# Mutating a minibinder against a Bacteroides glycosyltransferase-like domain

The target is the glycosyltransferase subfamily 4-like N-terminal domain-containing protein from Bacteroides xylanisolvens.

Target sequence: MNILFLMKYYSLGGVEMVTNVLASRFLDNGCRVSIVSFIEPSNEILCRKDSRIIYYLLSGFNTSKKNIDQLRNILIEEKIDIVINQWGLPYVPIYVLKKASKGLSLKNIFSSS

Starting binder sequence: PSREERARELLSIMSKKGKTKEEAIAAAKKYKDLSPDAIMEAADAFLAAQGITDVDEIEKFIDSVKKATQ

Predicted complex (target, then binder):
């Protein structure tokens, strides 16, 4: 099962800690895990993440064609089955994901943590 | 005011309860000199403040903001 966490940013914080714990748990259960953020990650989180996580950076917190195309390419390349939105109120990410996932068969799960 | 201050102003406006989608779009248009990122931060705050969770409503609203701020 191939899982993608879609986030606004990936830096030190409560949401990122929960995401790292969940990602490691999925990895330990034989899943593949990708993390995608819209905003530049901190160097510290990149050093501390589980090395099995595949990380991608999009091109800012916006709804540009570039962002949509980048996310679509990731969804296809990583054969994503499930997307988890890990930003508390993930409205712009929902828009980008809806456009990027058009015609793809995947599940979208929203998280408030 | 700096661009940073203007972005915070728009975010504050968009975070107020009881704003209509039309009011939010009009507000975004007044700040169309801001970056796409800053405008989308504000659009996101509006949707959150009004409790809009329907995916089709979110899509329509964001499309309207994009059109108004081109």
């Amino acid at each position: 099962m191939n899982i993608l966490f879609l986030m606004k940013y990936y830096s030190l914080g409560g949401v990122e800690m929960v995401t790292n714990v969940l990602a490691s748990r999925f990895l330990d259960n034989g899943c593949r895990v990708s993390i995608v953020s819209f905003i530049e990650p901190s160097n510290e989180i990149l050093c501390r993440k589980d090395s099995r996580i595949i990380y991608y950076l999009l091109s800012g917190f916006n709804t540009s064609k570039k962002n949509i195309d980048q996310l679509r390419n990731i969804l296809i390349e990583e054969k994503i089955d499930i997307v988890i939105n890990q930003w508390g109120l993930p409205y712009v990410p929902i828009y980008v994901l809806k456009k990027a996932s058009k015609g793809l068969s995947l599940k979208n799960i929203f998280s408030s943590s | 005011p700096s661009r940073e201050e203007r972005a915070r102003e728009l975010l504050s406006i968009m975070s107020k309860k009881g704003k209509t989608k039309e009011e939010a779009i009009a507000a975004a248009k007044k700040y169309k000199d801001l970056s796409p990122d800053a405008i989308m931060e504000a659009a996101d705050a509006f949707l959150a403040a009004q409790g809009i969770t329907d995916v089709d409503e979110i899509e329509k609203f964001i499309d309207s903001v994009k059109k108004a701020t081109q």

All structures and binding outcomes described here are computational predictions, and none has been measured.

## 1. L47Y and A48L

The first variant paired L47Y with A48L in the binder's third helix, and was predicted to diminish binding greatly. In the starting design, which served as the reference, L47 rested against target Y91 and A48 just grazed it. The variant could not be placed reliably on the target. Enlarging both neighbors may have crowded the tyrosine, though neither mutation could be blamed individually.

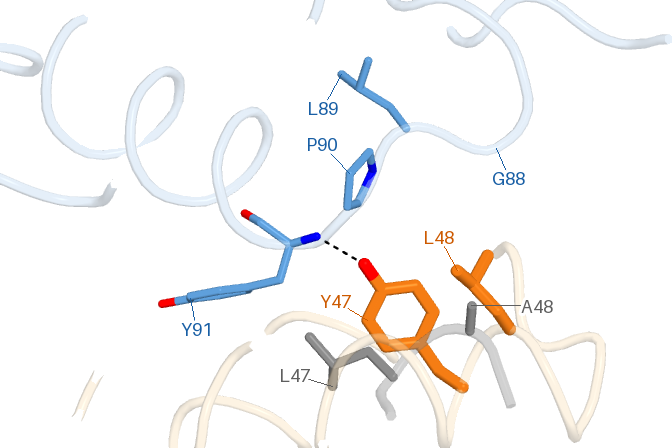
L47Y and A48L near target G88, L89, P90 and Y91, with old side chains in gray, new ones in orange and target residues in blue. Only one of the repeated predictions is pictured each time, with dashes for its possible hydrogen bonds; the text goes by what most predictions agree on, which may be fewer bonds.

## 2. D63F

With D63F, in the binder's fourth helix, the modelled interface deteriorated sharply. D63 had lain against target Y95 and hydrogen-bonded to it, whereas the variant had no trustworthy binding position. Phenylalanine can stack with tyrosine, but it cannot replace aspartate as a hydrogen-bond acceptor. That loss, or the added bulk, probably explained the result.

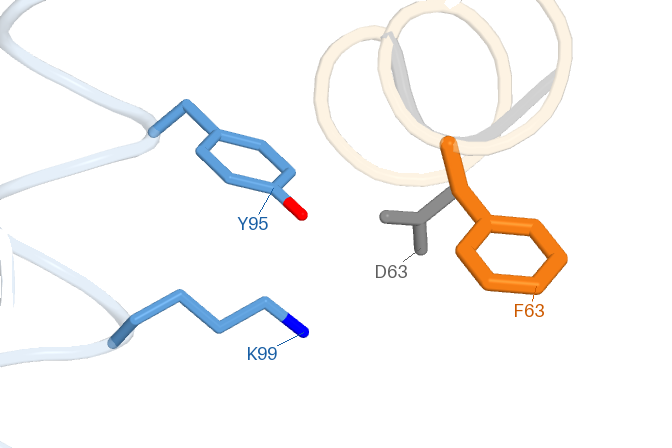
D63F beside target Y95 and K99, with the variant laid onto the earlier design's pose.

## 3. D37N

D37N, in helix 3, was predicted to boost binding substantially. The aspartate had touched target G60 and hydrogen-bonded to N62 and the backbone of F61. Asparagine kept only the bond to N62, so added contacts at this position did not explain the gain. A neutral amide may suit this uncharged target loop better, since it is less costly to pull out of water than a carboxylate. This variant became the reference.

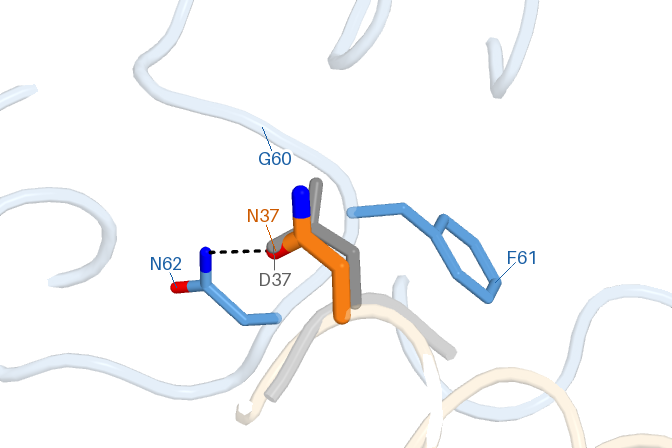
D37N beside target G60, F61 and N62.

## 4. M40S and K66M

The modelled interface deteriorated when M40S in helix 3 was combined with K66M in helix 4. M40 had spanned target N62, T63 and V92, but the short serine reached only N62. K66 had hydrogen-bonded to target T63 and Y95, while methionine offered only a nonpolar contact with T63. Binder I62 gained a contact with T63, apparently too little to compensate. Either mutation could have been responsible, and the reference was kept.

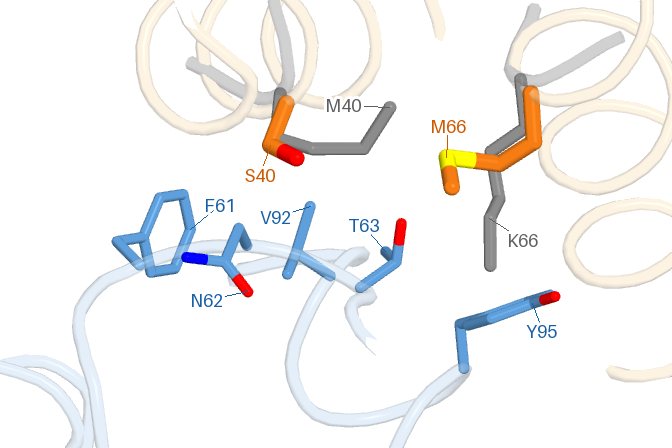
M40S and K66M among target F61, N62, T63, V92 and Y95.

## 5. E59D

Shortening a helix 4 side chain with E59D was predicted to diminish binding markedly. E59 had lain against target Y95, K98 and K99, forming salt bridges with the lysines. Aspartate kept the salt bridges but lost close packing with Y95 and K99. Elsewhere, binder D44 lost its packing against target V92, and binder K66 lost hydrogen bonds to T63 and Y95. Reaching the lysines with a shorter side chain may have pulled the binder out of register.

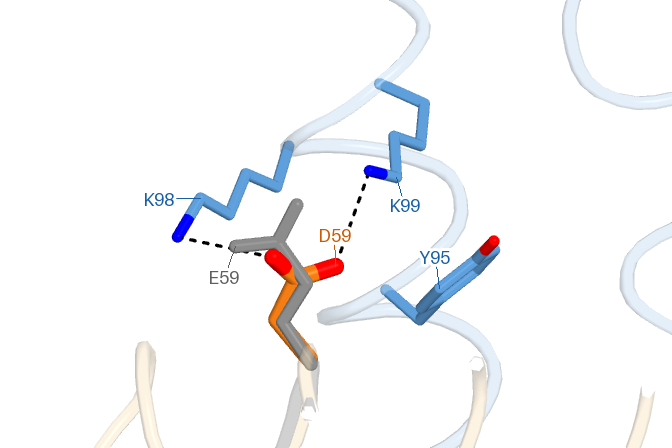
E59D beside target Y95, K98 and K99.

## 6. N37G and A48K

Two helix 3 mutations, N37G and A48K, together caused a large deterioration in the modelled interface. N37 had hydrogen-bonded to target N62, and A48 had touched target Y91, but the variant's placement was too uncertain to assign new contacts. Glycine has no side chain to make that bond and tends to destabilize helices. This made N37G a plausible culprit, although the pair did not isolate it.

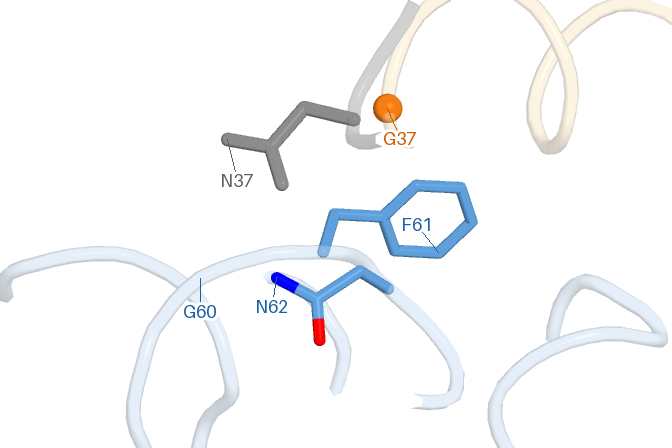
N37G beside target G60, F61 and N62.

## 7. A48F and K67E

Combining A48F in helix 3 with K67E in helix 4 left predicted binding essentially unchanged. Phenylalanine touched target Y91 as alanine had, and neither residue at binder position 67 engaged the target consistently. The backbone of binder I52 gained a hydrogen bond to Y91, while binder K66 lost its bond to target Y95. Position 48 evidently had room for a large side chain, but the pair offered no advantage and was not carried forward.

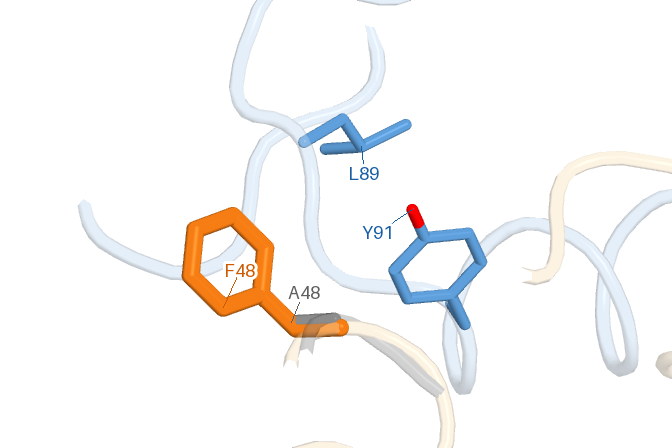
A48F beside target L89 and Y91.

## 8. A48E

On its own, A48E was predicted to diminish binding severely. Glutamate still touched target Y91, so the contacts gave no clear explanation. Size seemed an unlikely cause, since phenylalanine had fitted. A negative charge may have been unfavorable beside the aromatic ring, or near the binder's own D44 one helical turn away.

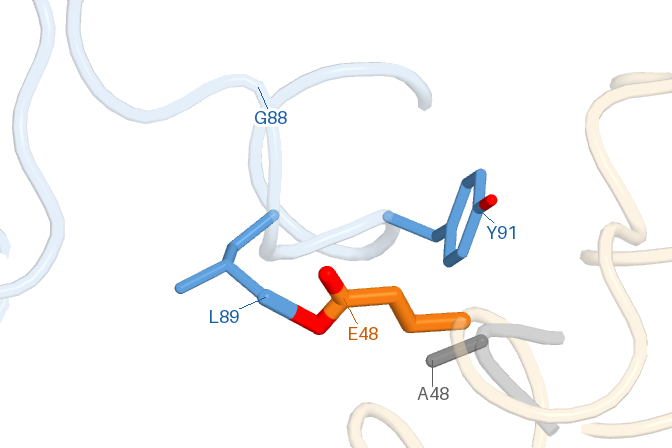
A48E near target G88, L89 and Y91.

## 9. M40I

The modelled interface deteriorated greatly with M40I. Methionine had fitted against target N62, T63 and V92, whereas no dependable arrangement emerged for the isoleucine variant. Both residues are hydrophobic, but isoleucine is shorter and branches next to the backbone. Together with the serine variant, this suggested that the site needed methionine's reach and flexibility.

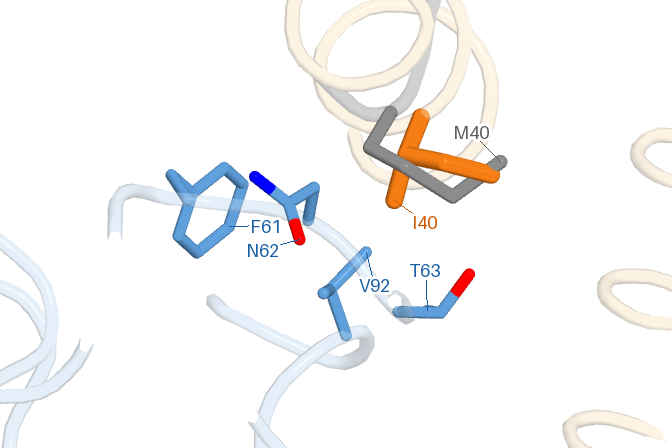
M40I among target F61, N62, T63 and V92, with the variant laid onto the earlier design's pose.

## 10. E41W and I52T

E41W in helix 3, together with I52T in the following loop, was predicted to diminish binding considerably. E41 had formed a salt bridge with target K8 and touched F61. Tryptophan contacted target K8, I39 and F61 but could not pair with the lysine's charge. At binder position 52, a glancing contact with target Y91 gave way to a backbone hydrogen bond. The lost salt bridge was a likely cost, though the mutations were not separated.

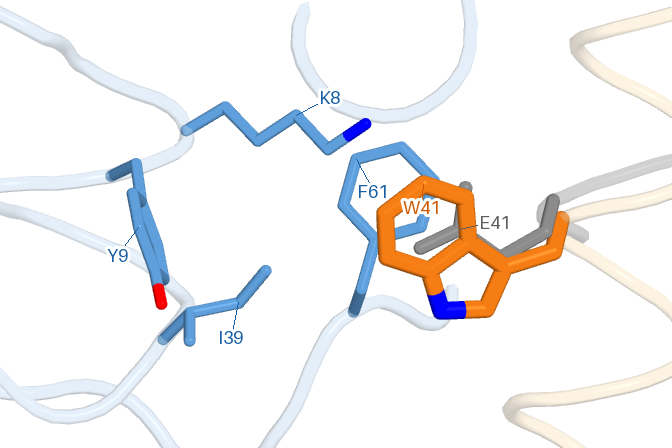
E41W among target K8, Y9, I39 and F61.

## 11. E59S

For E59S, the modelled interface deteriorated. Serine stayed in contact with target Y95 but gave up the salt bridges to K98 and K99, while binder I62 gained a contact with target T63. The penalty was smaller than for aspartate, perhaps because a neutral serine did not tug the helix toward the lysines. Glutamate appeared to supply both the charge and the length this site required.

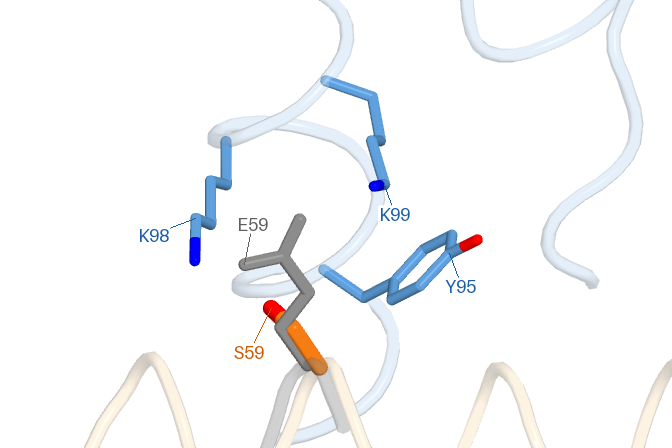
E59S beside target Y95, K98 and K99.

## 12. L47M and A48K

The helix 3 pair L47M and A48K was predicted to boost binding. Methionine kept leucine's contact with target Y91, while lysine only brushed the ring. The backbone of binder I52 gained a hydrogen bond to Y91 and binder I58 reached target I94, although binder K66 lost its bond to Y95. A flexible methionine may have let the binder settle more closely around Y91, but the credit belonged to the pair.

Both mutations entered the reference. Their success in the model also showed that K48 could be tolerated, strengthening the suspicion against glycine in variant 6.

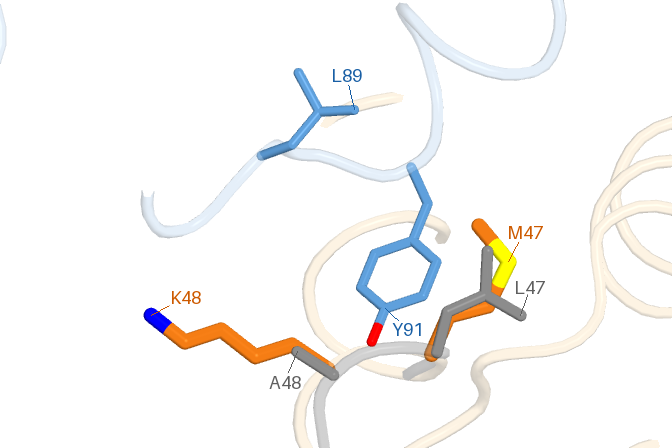
L47M and A48K beside target L89 and Y91.

## 13. I52M and K66N

With I52M in the loop and K66N in helix 4, the modelled interface improved. M52 preserved both the packing and the backbone hydrogen bond with target Y91. N66 retained a hydrogen bond to target T63, but not lysine's packing or its bond to that residue's backbone. Binder N37 gained contact with target G60, while binder I58 and I62 lost contact with target I94 and V92, respectively.

These exchanges did not readily explain the gain, though a compact amide may suit T63 by bonding to it without bringing a charge. Both mutations were carried into the new reference.

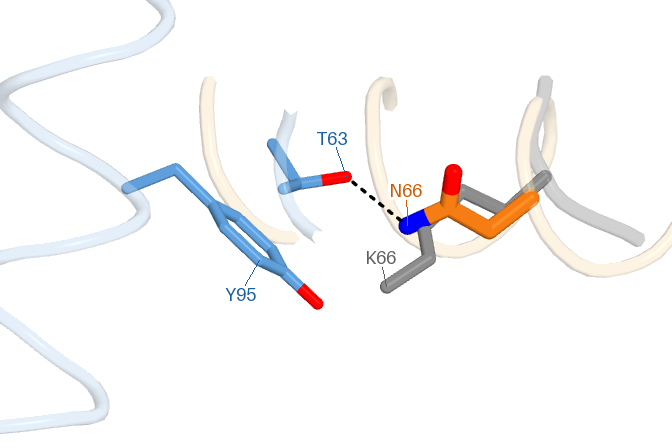
K66N beside target T63 and Y95.

## 14. M40I and D56H

Pairing M40I with the helix 4 mutation D56H was predicted to diminish binding drastically. In the reference, M40 lay against target N62, T63 and V92, and D56 formed a salt bridge with target K98. The variant's position on the target could not be established. M40I alone had already had this effect, so the result said little about histidine, even though it removed a negative charge.

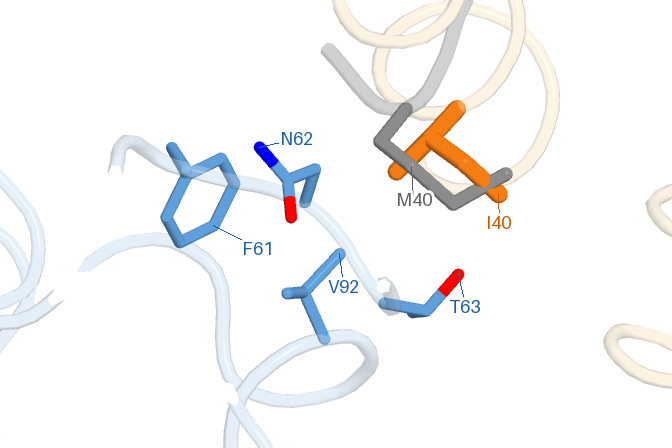
M40I among target F61, N62, T63 and V92.

## 15. M47V and D56W

The modelled interface deteriorated steeply with M47V and D56W. Valine still touched target Y91, but tryptophan made no lasting contact in place of the salt bridge to target K98. Binder D44 and M52 lost their packing against Y91, and binder V55 lost target I94, although binder N37 gained a hydrogen bond to the backbone of F61. The short, branched valine and the missing charge could each have loosened this end of the interface.

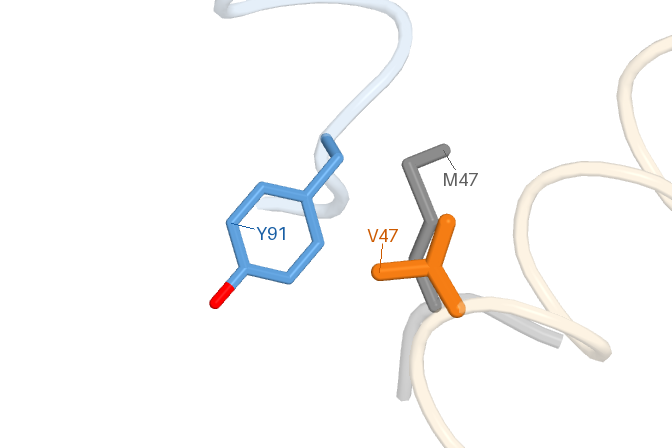
M47V beside target Y91.

## 16. M47F and K48A

M47F combined with K48A was predicted to diminish binding by a wide margin. Phenylalanine contacted target Y91, and alanine, like lysine, only skimmed it. Binder M52 lost its packing against Y91, while binder M40 gained contact with target F61. Alanine had been tolerated in earlier references, so the rigid ring at position 47 was the likelier cause, echoing the tyrosine in variant 1. The reference was retained.

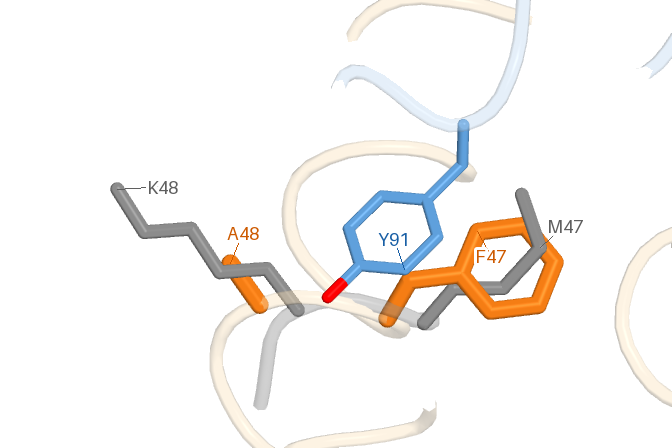
M47F and K48A beside target Y91.

## The best design

The best design was variant 13, carrying D37N, L47M, A48K, I52M and K66N. Its interface was modelled with confidence, and it was predicted to bind much better than the starting design.

Final binder sequence: PSREERARELLSIMSKKGKTKEEAIAAAKKYKDLSPNAIMEAADAFMKAQGMTDVDEIEKFIDSVNKATQ

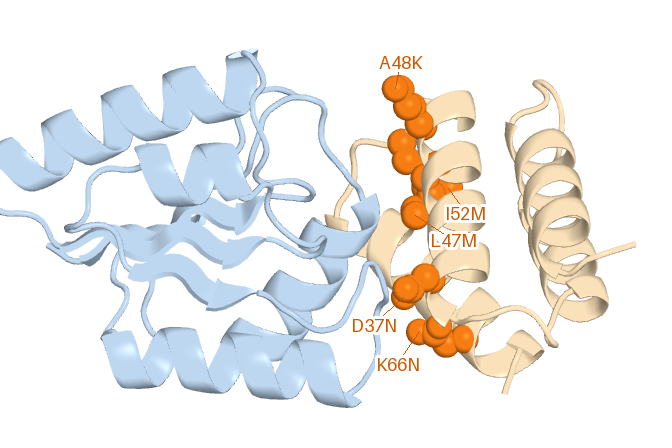
The whole final complex, with the target in pale blue, the binder in pale orange and side chains that differ from the start as orange spheres.

## What this target wants from a binder

Along the target loop from G60 to T63, the predictions favored neutral hydrogen-bonding side chains, with asparagine at binder positions 37 and 66. Only the benefit at 37 was isolated. They also favored a long, flexible methionine at binder position 40, reaching across to target V92.

Around target Y91, the favored arrangement was binder M47, K48 and M52, supported by I58. Binder D44 hydrogen-bonded to the backbone of target Y91 and V92, while binder V55 and I62 lay against target I94 and Y95, respectively. D44, V55, I58 and I62 were never mutated, so their importance was inferred from contacts alone.

The predictions favored keeping the binder's acidic partners: E41 for target K8, D56 for K98, E59 for K98 and K99, and D63 for Y95. The evidence was most direct at 59 and 63, which were mutated singly.

They disfavored isoleucine at binder position 40, glutamate at 48, shorter side chains at 59 and phenylalanine at 63. Less certainly, because these came in pairs, they also argued against glycine at 37, aromatic residues or valine at 47, and tryptophan in place of a salt bridge.